User: What chemical problem does a nanobody face on this HPt domain-containing protein from Alphaproteobacteria?

Target: MSTGPGSGGGAVDFDHLETYCAGDMQVVTDVLVVFREQAQAWAERLADPGEGGPSEGWRDLAHTIKGAARGIGALALGEAADRAEHGAPSDLAAVRAELDAAVAEVEGYLTRIGGG

Starting nanobody: QVQLVESGGGSVQAGGSLRLSCAASGKTFSIMVMGWFRQAPGKEREGVAALLTVLGLTYYADSVKGRFTVSLDNAKNTVYLQMNSLKPEDTALYYCAARSGISRYRLNPEKYDYWGQGTQVTVSA

The predicted pose of the binder on its target:
């Protein structure tokens, strides 16, 4: 059941990120703040994928989102982004949905570890 | 406690390509940003490209955007700078640099903690 706030539990594997950062919670926080900032820009671009259709920018955007998602352990977002990179503009709706879920989990996590 | 060693420099004619490598050793898990910098004779060191290791996000100086690509091979702890369409103006000593924290100023050399010794790139007309 994936309804309601936080129902996307597991959208981000924070243990993955904490391990990668060797338990340095300031670095974990810094990475997630950068991700949140970039996600705002990505969401705007996903709403306006550019002129000229699928040959412009949006595949590169999907590629970028895929890498960042895998970096923080957002596996579903990474899979959606991978599908879009190799697919069609209609696949971007799934990327946006997974991006929103990942951002919500990141925001919740930052609040839980210190109101970040 | 991070050591960086550059390689891949050399001489090439304008329009050519080179790939620089930067092998990192030591506490490499602490590296959050890798950057490439260059310094031509008589000029200040300038940022060329940077990569945030966890997120894979890349940043480029306007002068190299579209021609240079930075990438990371995590298995080898090695960052690369692919330099295509080289111009005489790209002639410089190229440095690899790294830092453990994240800063919004990714191409500012003053923000980097670890530096390699540099590898020379010479582009002839």
């Amino acid at each position: 059941m994936s309804t309601g706030p936080g129902s996307g539990g597991g959208a981000v594997d924070f243990d993955h990120l904490e391990t990668y950062c060797a338990g340095d919670m300031q670095v974990v926080t810094d990475v997630l703040v950068v991700f949140r900032e970039q996600a705002q820009a990505w969401a705007e671009r996903l709403a306006d994928p550019g002129e000229g259709g699928p040959s412009e920018g949006w595949r590169d955007l999907a590629h970028t989102i895929k890498g960042a998602a895998r970096g923080i352990g957002a596996l579903a977002l990474g899979e959606a982004a991978d599908r879009a990179e190799h697919g069609a503009p209609s696949d971007l709706a799934a990327v946006r949905a997974e991006l929103d879920a990942a951002v919500a989990e990141v925001e919740g996590y930052l609040t839980r570890i210190g109101g970040g | 406690q991070v050591q960086l060693v550059e390689s891949g420099g050399g001489s090439v004619q304008a329009g050519g390509s080179l790939r620089l490598s930067c092998a990192a050793s030591g506490k490499t898990f602490s590296i959050m940003v890798m950057g490439w910098f260059r310094q031509a004779p008589g000029k200040e060191r300038e940022g060329v490209a940077a990569l945030l290791t966890v997120l894979g996000l890349t940043y480029y100086a306007d002068s190299v955007k579209g021609r240079f690509t930075v990438s990371l091979d995590n298995a080898k702890n090695t960052v690369y700078l692919q330099m295509n369409s080289l111009k005489p103006e790209d002639t410089a000593l190229y440095y690899c640099a790294a830092r453990s924290g994240i800063s919004r100023y990714r191409l500012n050399p003053e923000k980097y903690d670890y530096w390699g010794q540099g590898t020379q790139v010479t582009v002839s007309a």

Model: It must fit a largely helical surface where greasy side chains lie beside acidic ones, burying the former without stranding charges away from water. Every structure and binding outcome here is predicted, not measured. Numbering runs sequentially along each chain rather than following an antibody scheme.

User: Is the nanobody's Leu55→Ile/Ile102→Val variant a tighter or looser binder than the start?

Model: Looser, as predicted. In CDR2, Leu55 packs against target Val31, Val34, Phe35 and Ala68, with a backbone hydrogen bond to Ala68. Isoleucine keeps that bond but trades Val34 and Phe35 for Gly71. In CDR3, valine retains Ile102's contacts with target Asp30 and Val31. Isoleucine's early branching may fit poorly, though either change could be responsible.

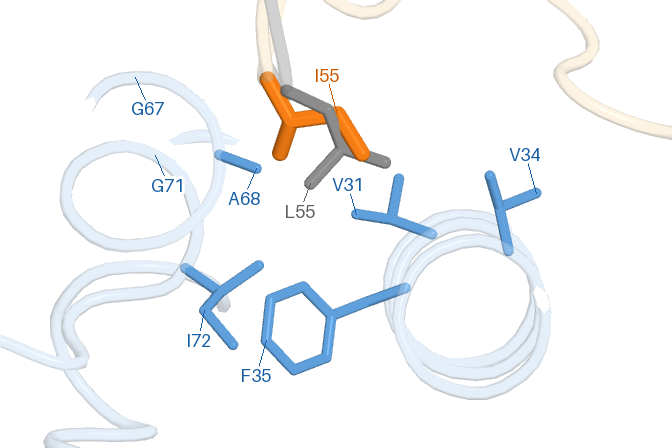
Leu55→Ile near target Val31, Phe35 and Ala68, with the old side chain gray, the new one orange and target residues blue. Here and below, any dashes link polar atoms that lie close in one sampled model; only those that persist from model to model count as bonds in the text.

User: What does Val54→Asn/Leu57→Asn do to target engagement?

Model: Probably weakens it greatly, and no reliable pose emerges. In the starting CDR2, Val54 meets target Tyr20, Val31 and Gly71, while Leu57 meets Gln38 and Trp42. Polar amides are likely poor substitutes on these mostly nonpolar surfaces.

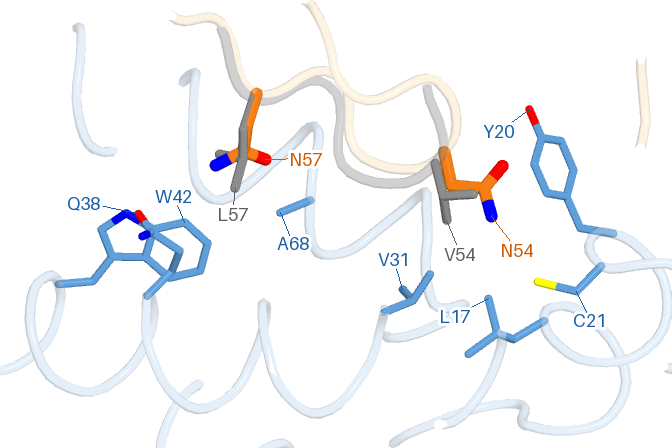
Val54→Asn/Leu57→Asn laid onto the earlier pose, near target Tyr20, Val31, Gln38 and Trp42.

User: How does Leu52→Tyr affect binding?

Model: It erodes predicted binding. This CDR2 leucine only grazes target Val34, and tyrosine leaves the pose uncertain, perhaps because its ring lacks room.

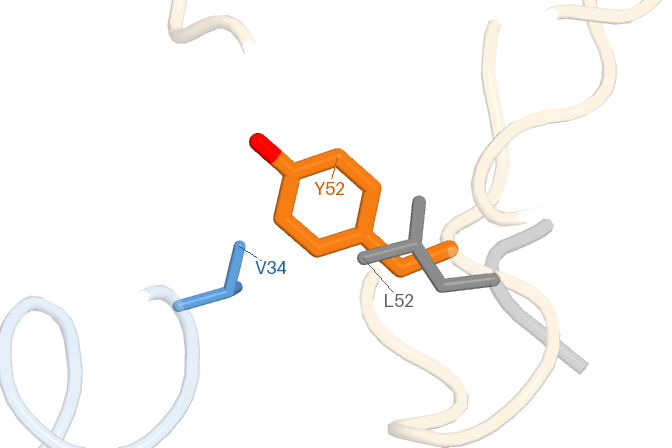
Leu52→Tyr beside target Val34.

User: With Phe29→Ser/Gly101→Ser, would the binder hold on more firmly?

Model: Yes, by prediction, and this becomes the current lead. CDR1 gives up Phe29's contact with target Ala22, Val54 loses target Val31, and CDR3 position 101 makes no lasting contact before or after. The contacts don't explain the gain.

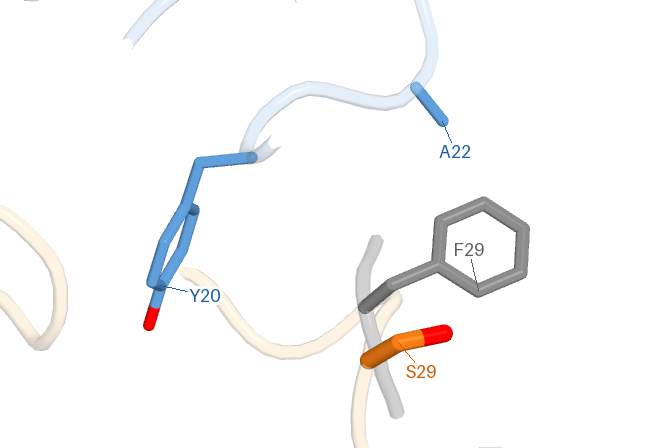
Phe29→Ser near target Tyr20 and Ala22.

User: Is Leu57→Ile worse at binding than the current lead?

Model: Yes, it is predicted to be worse. Both isomers touch target Gln38 and Trp42, so the difference may lie in how closely their shapes fit.

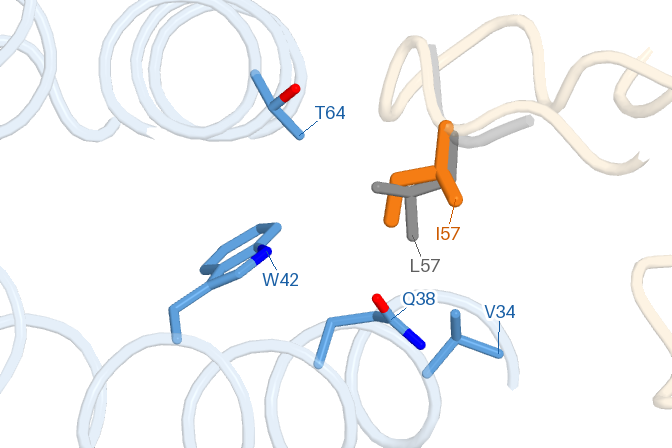
Leu57→Ile near target Gln38 and Trp42.

User: Does Thr53→Ile/Ser100→Arg bind more tightly or loosely?

Model: More tightly in the model, making it the current lead. In CDR3, Ser100 has no steady partner, whereas arginine forms a salt bridge with Asp24 on a target loop. CDR2 position 53 skims target Tyr20 either way, while Leu52 and Val54 gain packing on target Val34 and Val31. The charge pair is a plausible cause, but it isn't tested alone.

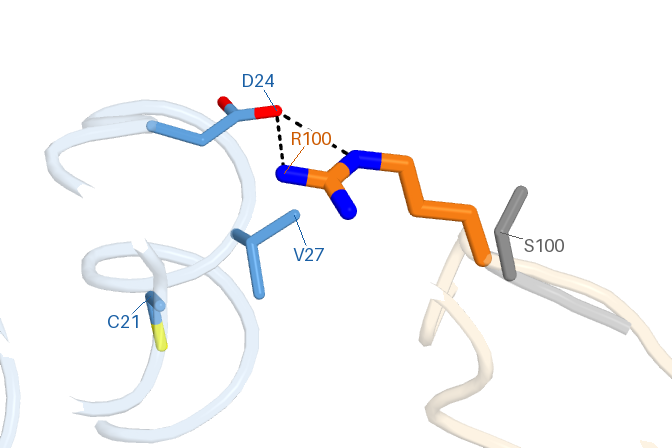
Ser100→Arg near target Asp24 and Val27.

User: What consequence should I expect from Ile102→Arg?

Model: Probably weaker engagement. Arginine forms a salt bridge with target Asp30 and reaches Val33 and Val34, but abandons Val31. The pose shifts, separating the binder's Arg100 from target Asp24 and its Met32 from Val27. The new charge pair apparently cannot repay those losses.

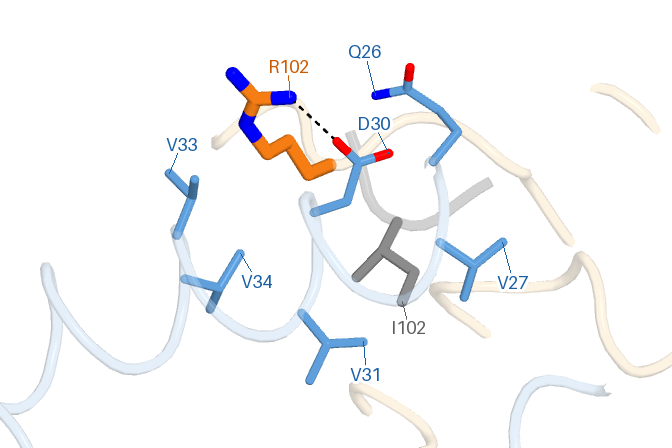
Ile102→Arg near target Asp30, Val31, Val33 and Val34.

User: And how does Ile102→Arg/Arg106→Tyr alter binding?

Model: It lowers computed affinity. Arg102 again pairs with target Asp30 and leaves Val31, while CDR3 position 106 only brushes Val34 with either side chain. The Arg100 bridge isn't lost this time, suggesting that replacing Ile102 carries its own cost.

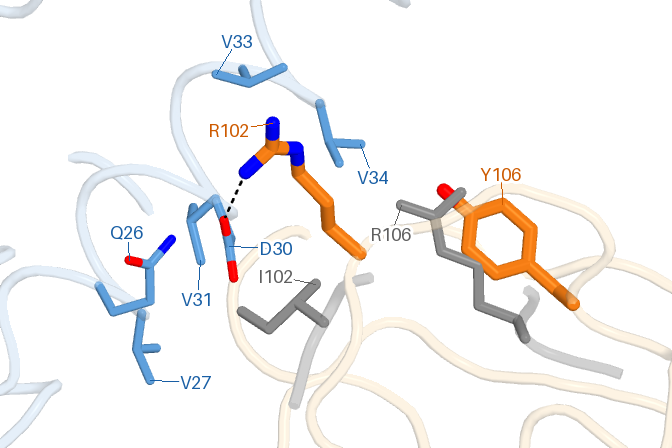
Ile102→Arg/Arg106→Tyr near target Asp30, Val31 and Val34.

User: Would Leu52→Ile give a firmer hold?

Model: Yes, a firmer predicted hold, and it becomes the current lead. Contact with target Val34 actually lightens, so packing there doesn't explain it. Isoleucine might instead support CDR2's shape.

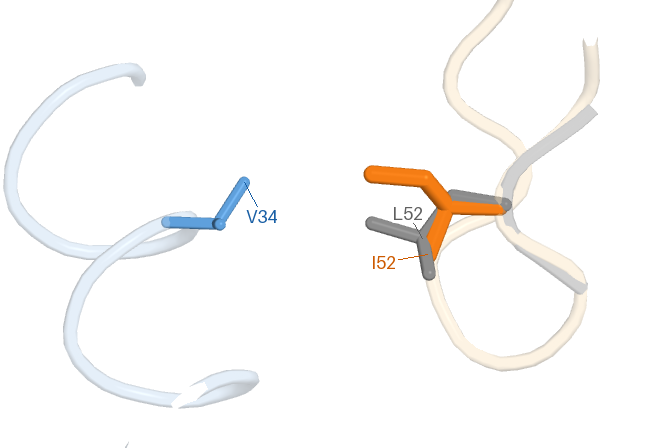
Leu52→Ile beside target Val34.

User: Is Val54→Gly/Ile102→Leu a worse binder?

Model: Yes, far worse by prediction, with no trustworthy pose. Glycine removes the side chain that meets target Tyr20, Val31 and Gly71 and may loosen the loop. Leucine also reshapes the residue lying against Val31, so the blame can't be divided.

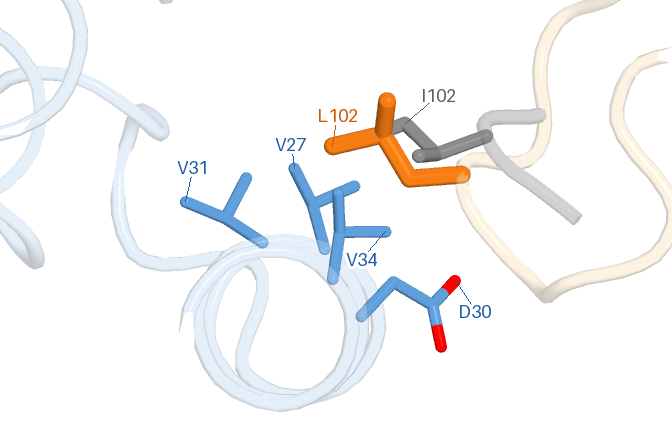
Ile102→Leu near target Asp30 and Val31.

User: Is Tyr105→Asp/Asp113→Leu tighter or looser than the current lead?

Model: Tighter, as modelled, so it takes over as the current lead. Neither CDR3 position has a steady target contact before or after, though the binder's Ile52 now packs against target Val34. Any benefit is presumably indirect, perhaps through loop conformation.

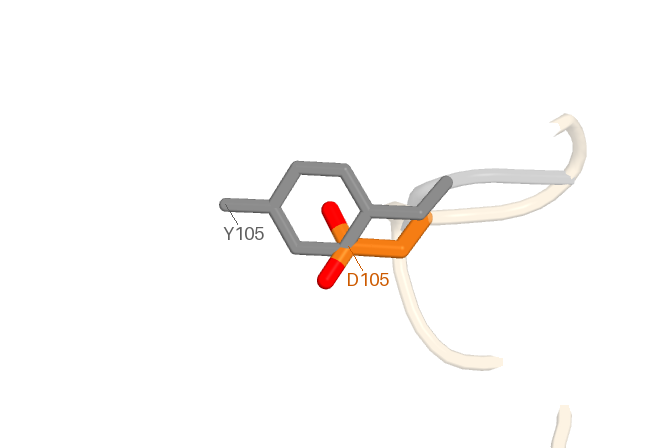
Tyr105→Asp, with no target residue close enough to draw.

User: What follows for engagement from Ile52→Leu/Ile53→Thr?

Model: It probably weakens. Restoring these original residues gives Thr53 a hydrogen bond to target Tyr20 and brings Leu55 against Phe35. However, position 52 eases off target Val34, and the binder's Met32 loses Tyr20. An added hydrogen bond need not mean a net gain.

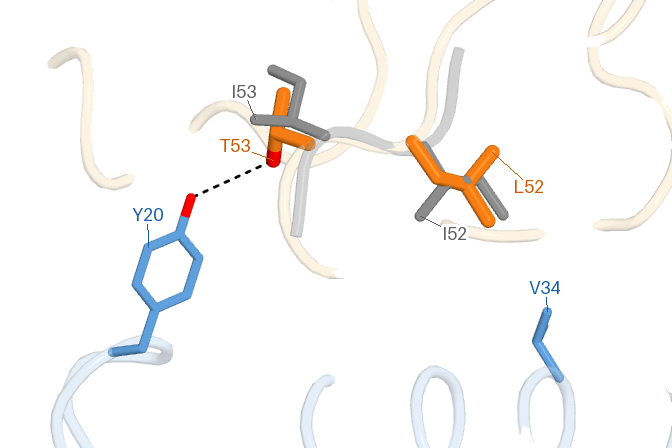
Ile52→Leu/Ile53→Thr near target Tyr20 and Val34.

User: How does Arg100→Phe/Ile102→Leu change binding?

Model: It is expected to erode it. Phenylalanine loses arginine's salt bridge to target Asp24 and its packing on Val27, while Leu102 keeps Asp30 and Val31. The binder's Met32 and Ile52 also lose contacts. The missing charge is a likely contributor, although leucine may matter too.

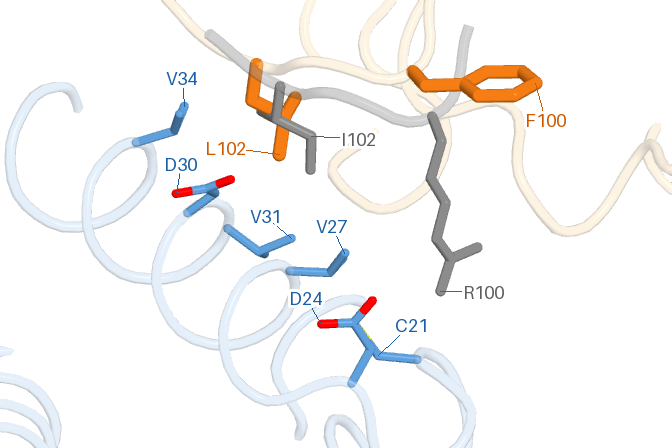
Arg100→Phe/Ile102→Leu near target Asp24, Val27, Asp30 and Val31.

User: Would the binder grip more firmly with Leu55→Tyr?

Model: No, far less firmly by prediction, and no dependable pose is found. Leucine nestles among target Val31, Val34 and Ala68, where a large ring with a polar hydroxyl probably fits badly.

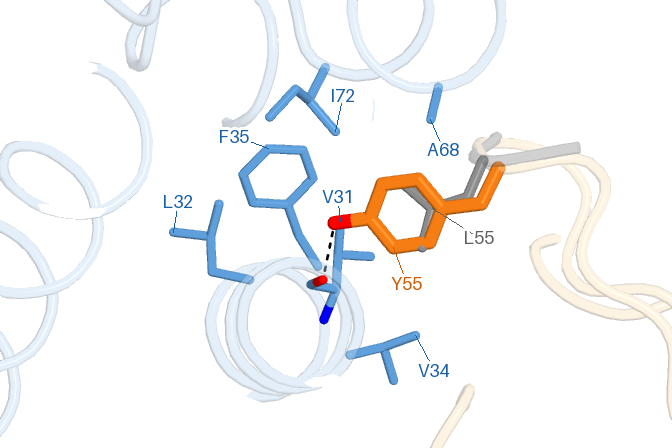
Leu55→Tyr among target Val31, Val34, Phe35 and Ala68.

User: Is Leu55→Phe worse than the current lead?

Model: Yes, much worse in predicted binding. Phenylalanine keeps leucine's partners and adds target Phe35 and Ile72, while the binder's Ile52 loses Val34. Since both aromatics fare badly, ring size or shape seems a likelier problem than the hydroxyl alone.

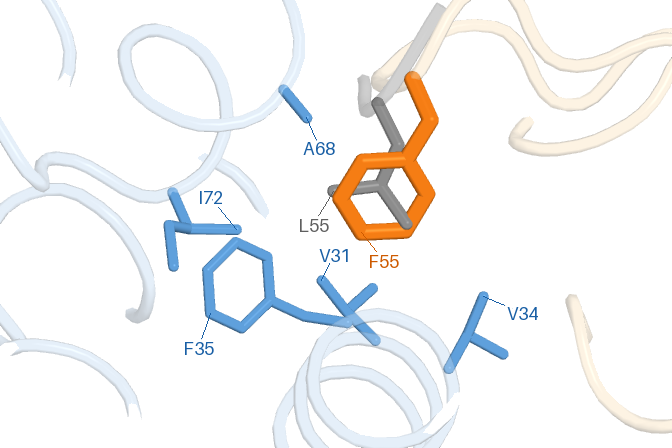
Leu55→Phe among target Val31, Phe35, Ala68 and Ile72.

User: Does Arg100→Lys/Ile102→Phe tighten or loosen binding?

Model: It loosens predicted binding greatly. Lysine preserves the bridge to target Asp24 but not arginine's packing on Asp24 and Val27. Phe102 still touches target Asp30 and Val31, though it may be too bulky. Either change could account for the drop.

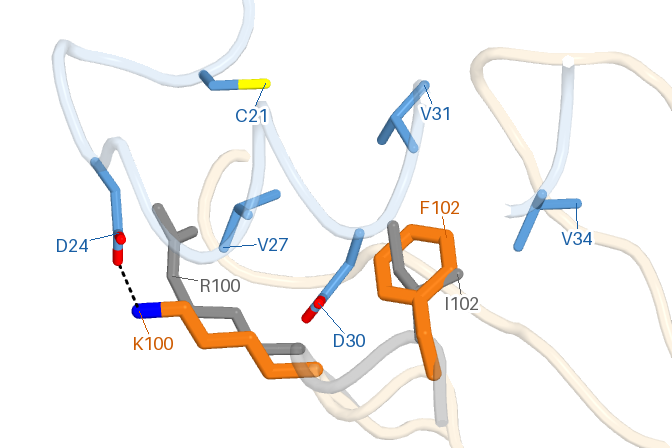
Arg100→Lys/Ile102→Phe near target Asp24, Val27, Asp30 and Val31.

User: What would Met32→Ile/Leu57→Asn mean for engagement?

Model: Probably a large loss. In CDR1, isoleucine keeps methionine's contacts with target Tyr20 and Val27. Asn57, however, leaves target Trp42 and only grazes Val34 and Gln38. That points toward lost nonpolar cover at position 57, without clearing Ile32.

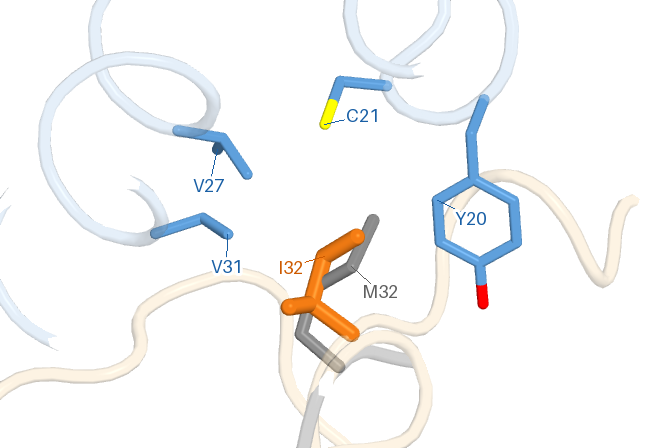
Met32→Ile near target Tyr20 and Val27.

User: How does Arg104→Ser affect binding?

Model: It leaves predicted binding about as is, so the current lead stays. Serine gives up this CDR3 arginine's salt bridge to target Glu37. That pair may be exposed enough for water to replace it cheaply.

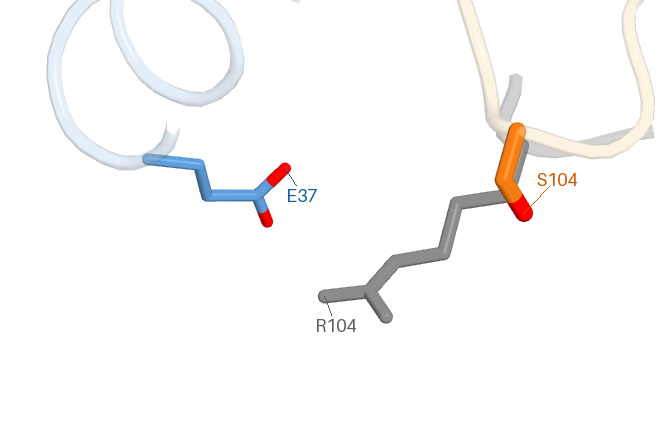
Arg104→Ser near target Glu37.

User: Which design comes out best overall?

Model: The one carrying Phe29→Ser/Leu52→Ile/Thr53→Ile/Ser100→Arg/Gly101→Ser/Tyr105→Asp/Asp113→Leu. It is predicted to bind far better than the start, with a confidently modelled interface.

Final nanobody: QVQLVESGGGSVQAGGSLRLSCAASGKTSSIMVMGWFRQAPGKEREGVAALIIVLGLTYYADSVKGRFTVSLDNAKNTVYLQMNSLKPEDTALYYCAARRSISRDRLNPEKYLYWGQGTQVTVSA

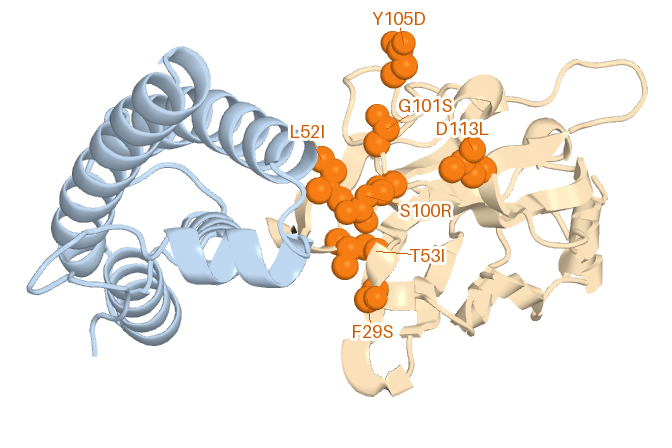
The final complex, with the target pale blue, the binder pale orange and side chains that differ from the start as orange spheres.

User: So what does this target want from a binder?

Model: The predictions favor mostly medium-sized nonpolar side chains over its helices. In CDR2, that means Val54 against target Tyr20, Val31 and Gly71, Leu55 among Val31, Val34 and Ala68, Leu57 against Gln38 and Trp42, and Ile52 beside Val34. The binder's Met32 covers target Tyr20 and Val27, and its Ile102 covers Asp30 and Val31.

Among charges, they favor Arg100 paired with target Asp24, while Arg104's bridge to Glu37 appears dispensable. They disfavor tyrosine at binder position 52, aromatics at 55, isoleucine at 57 and arginine at 102. Paired changes also caution against asparagine at 54 or 57 and glycine at 54. Here, fitting the surface seems to matter more than adding contacts.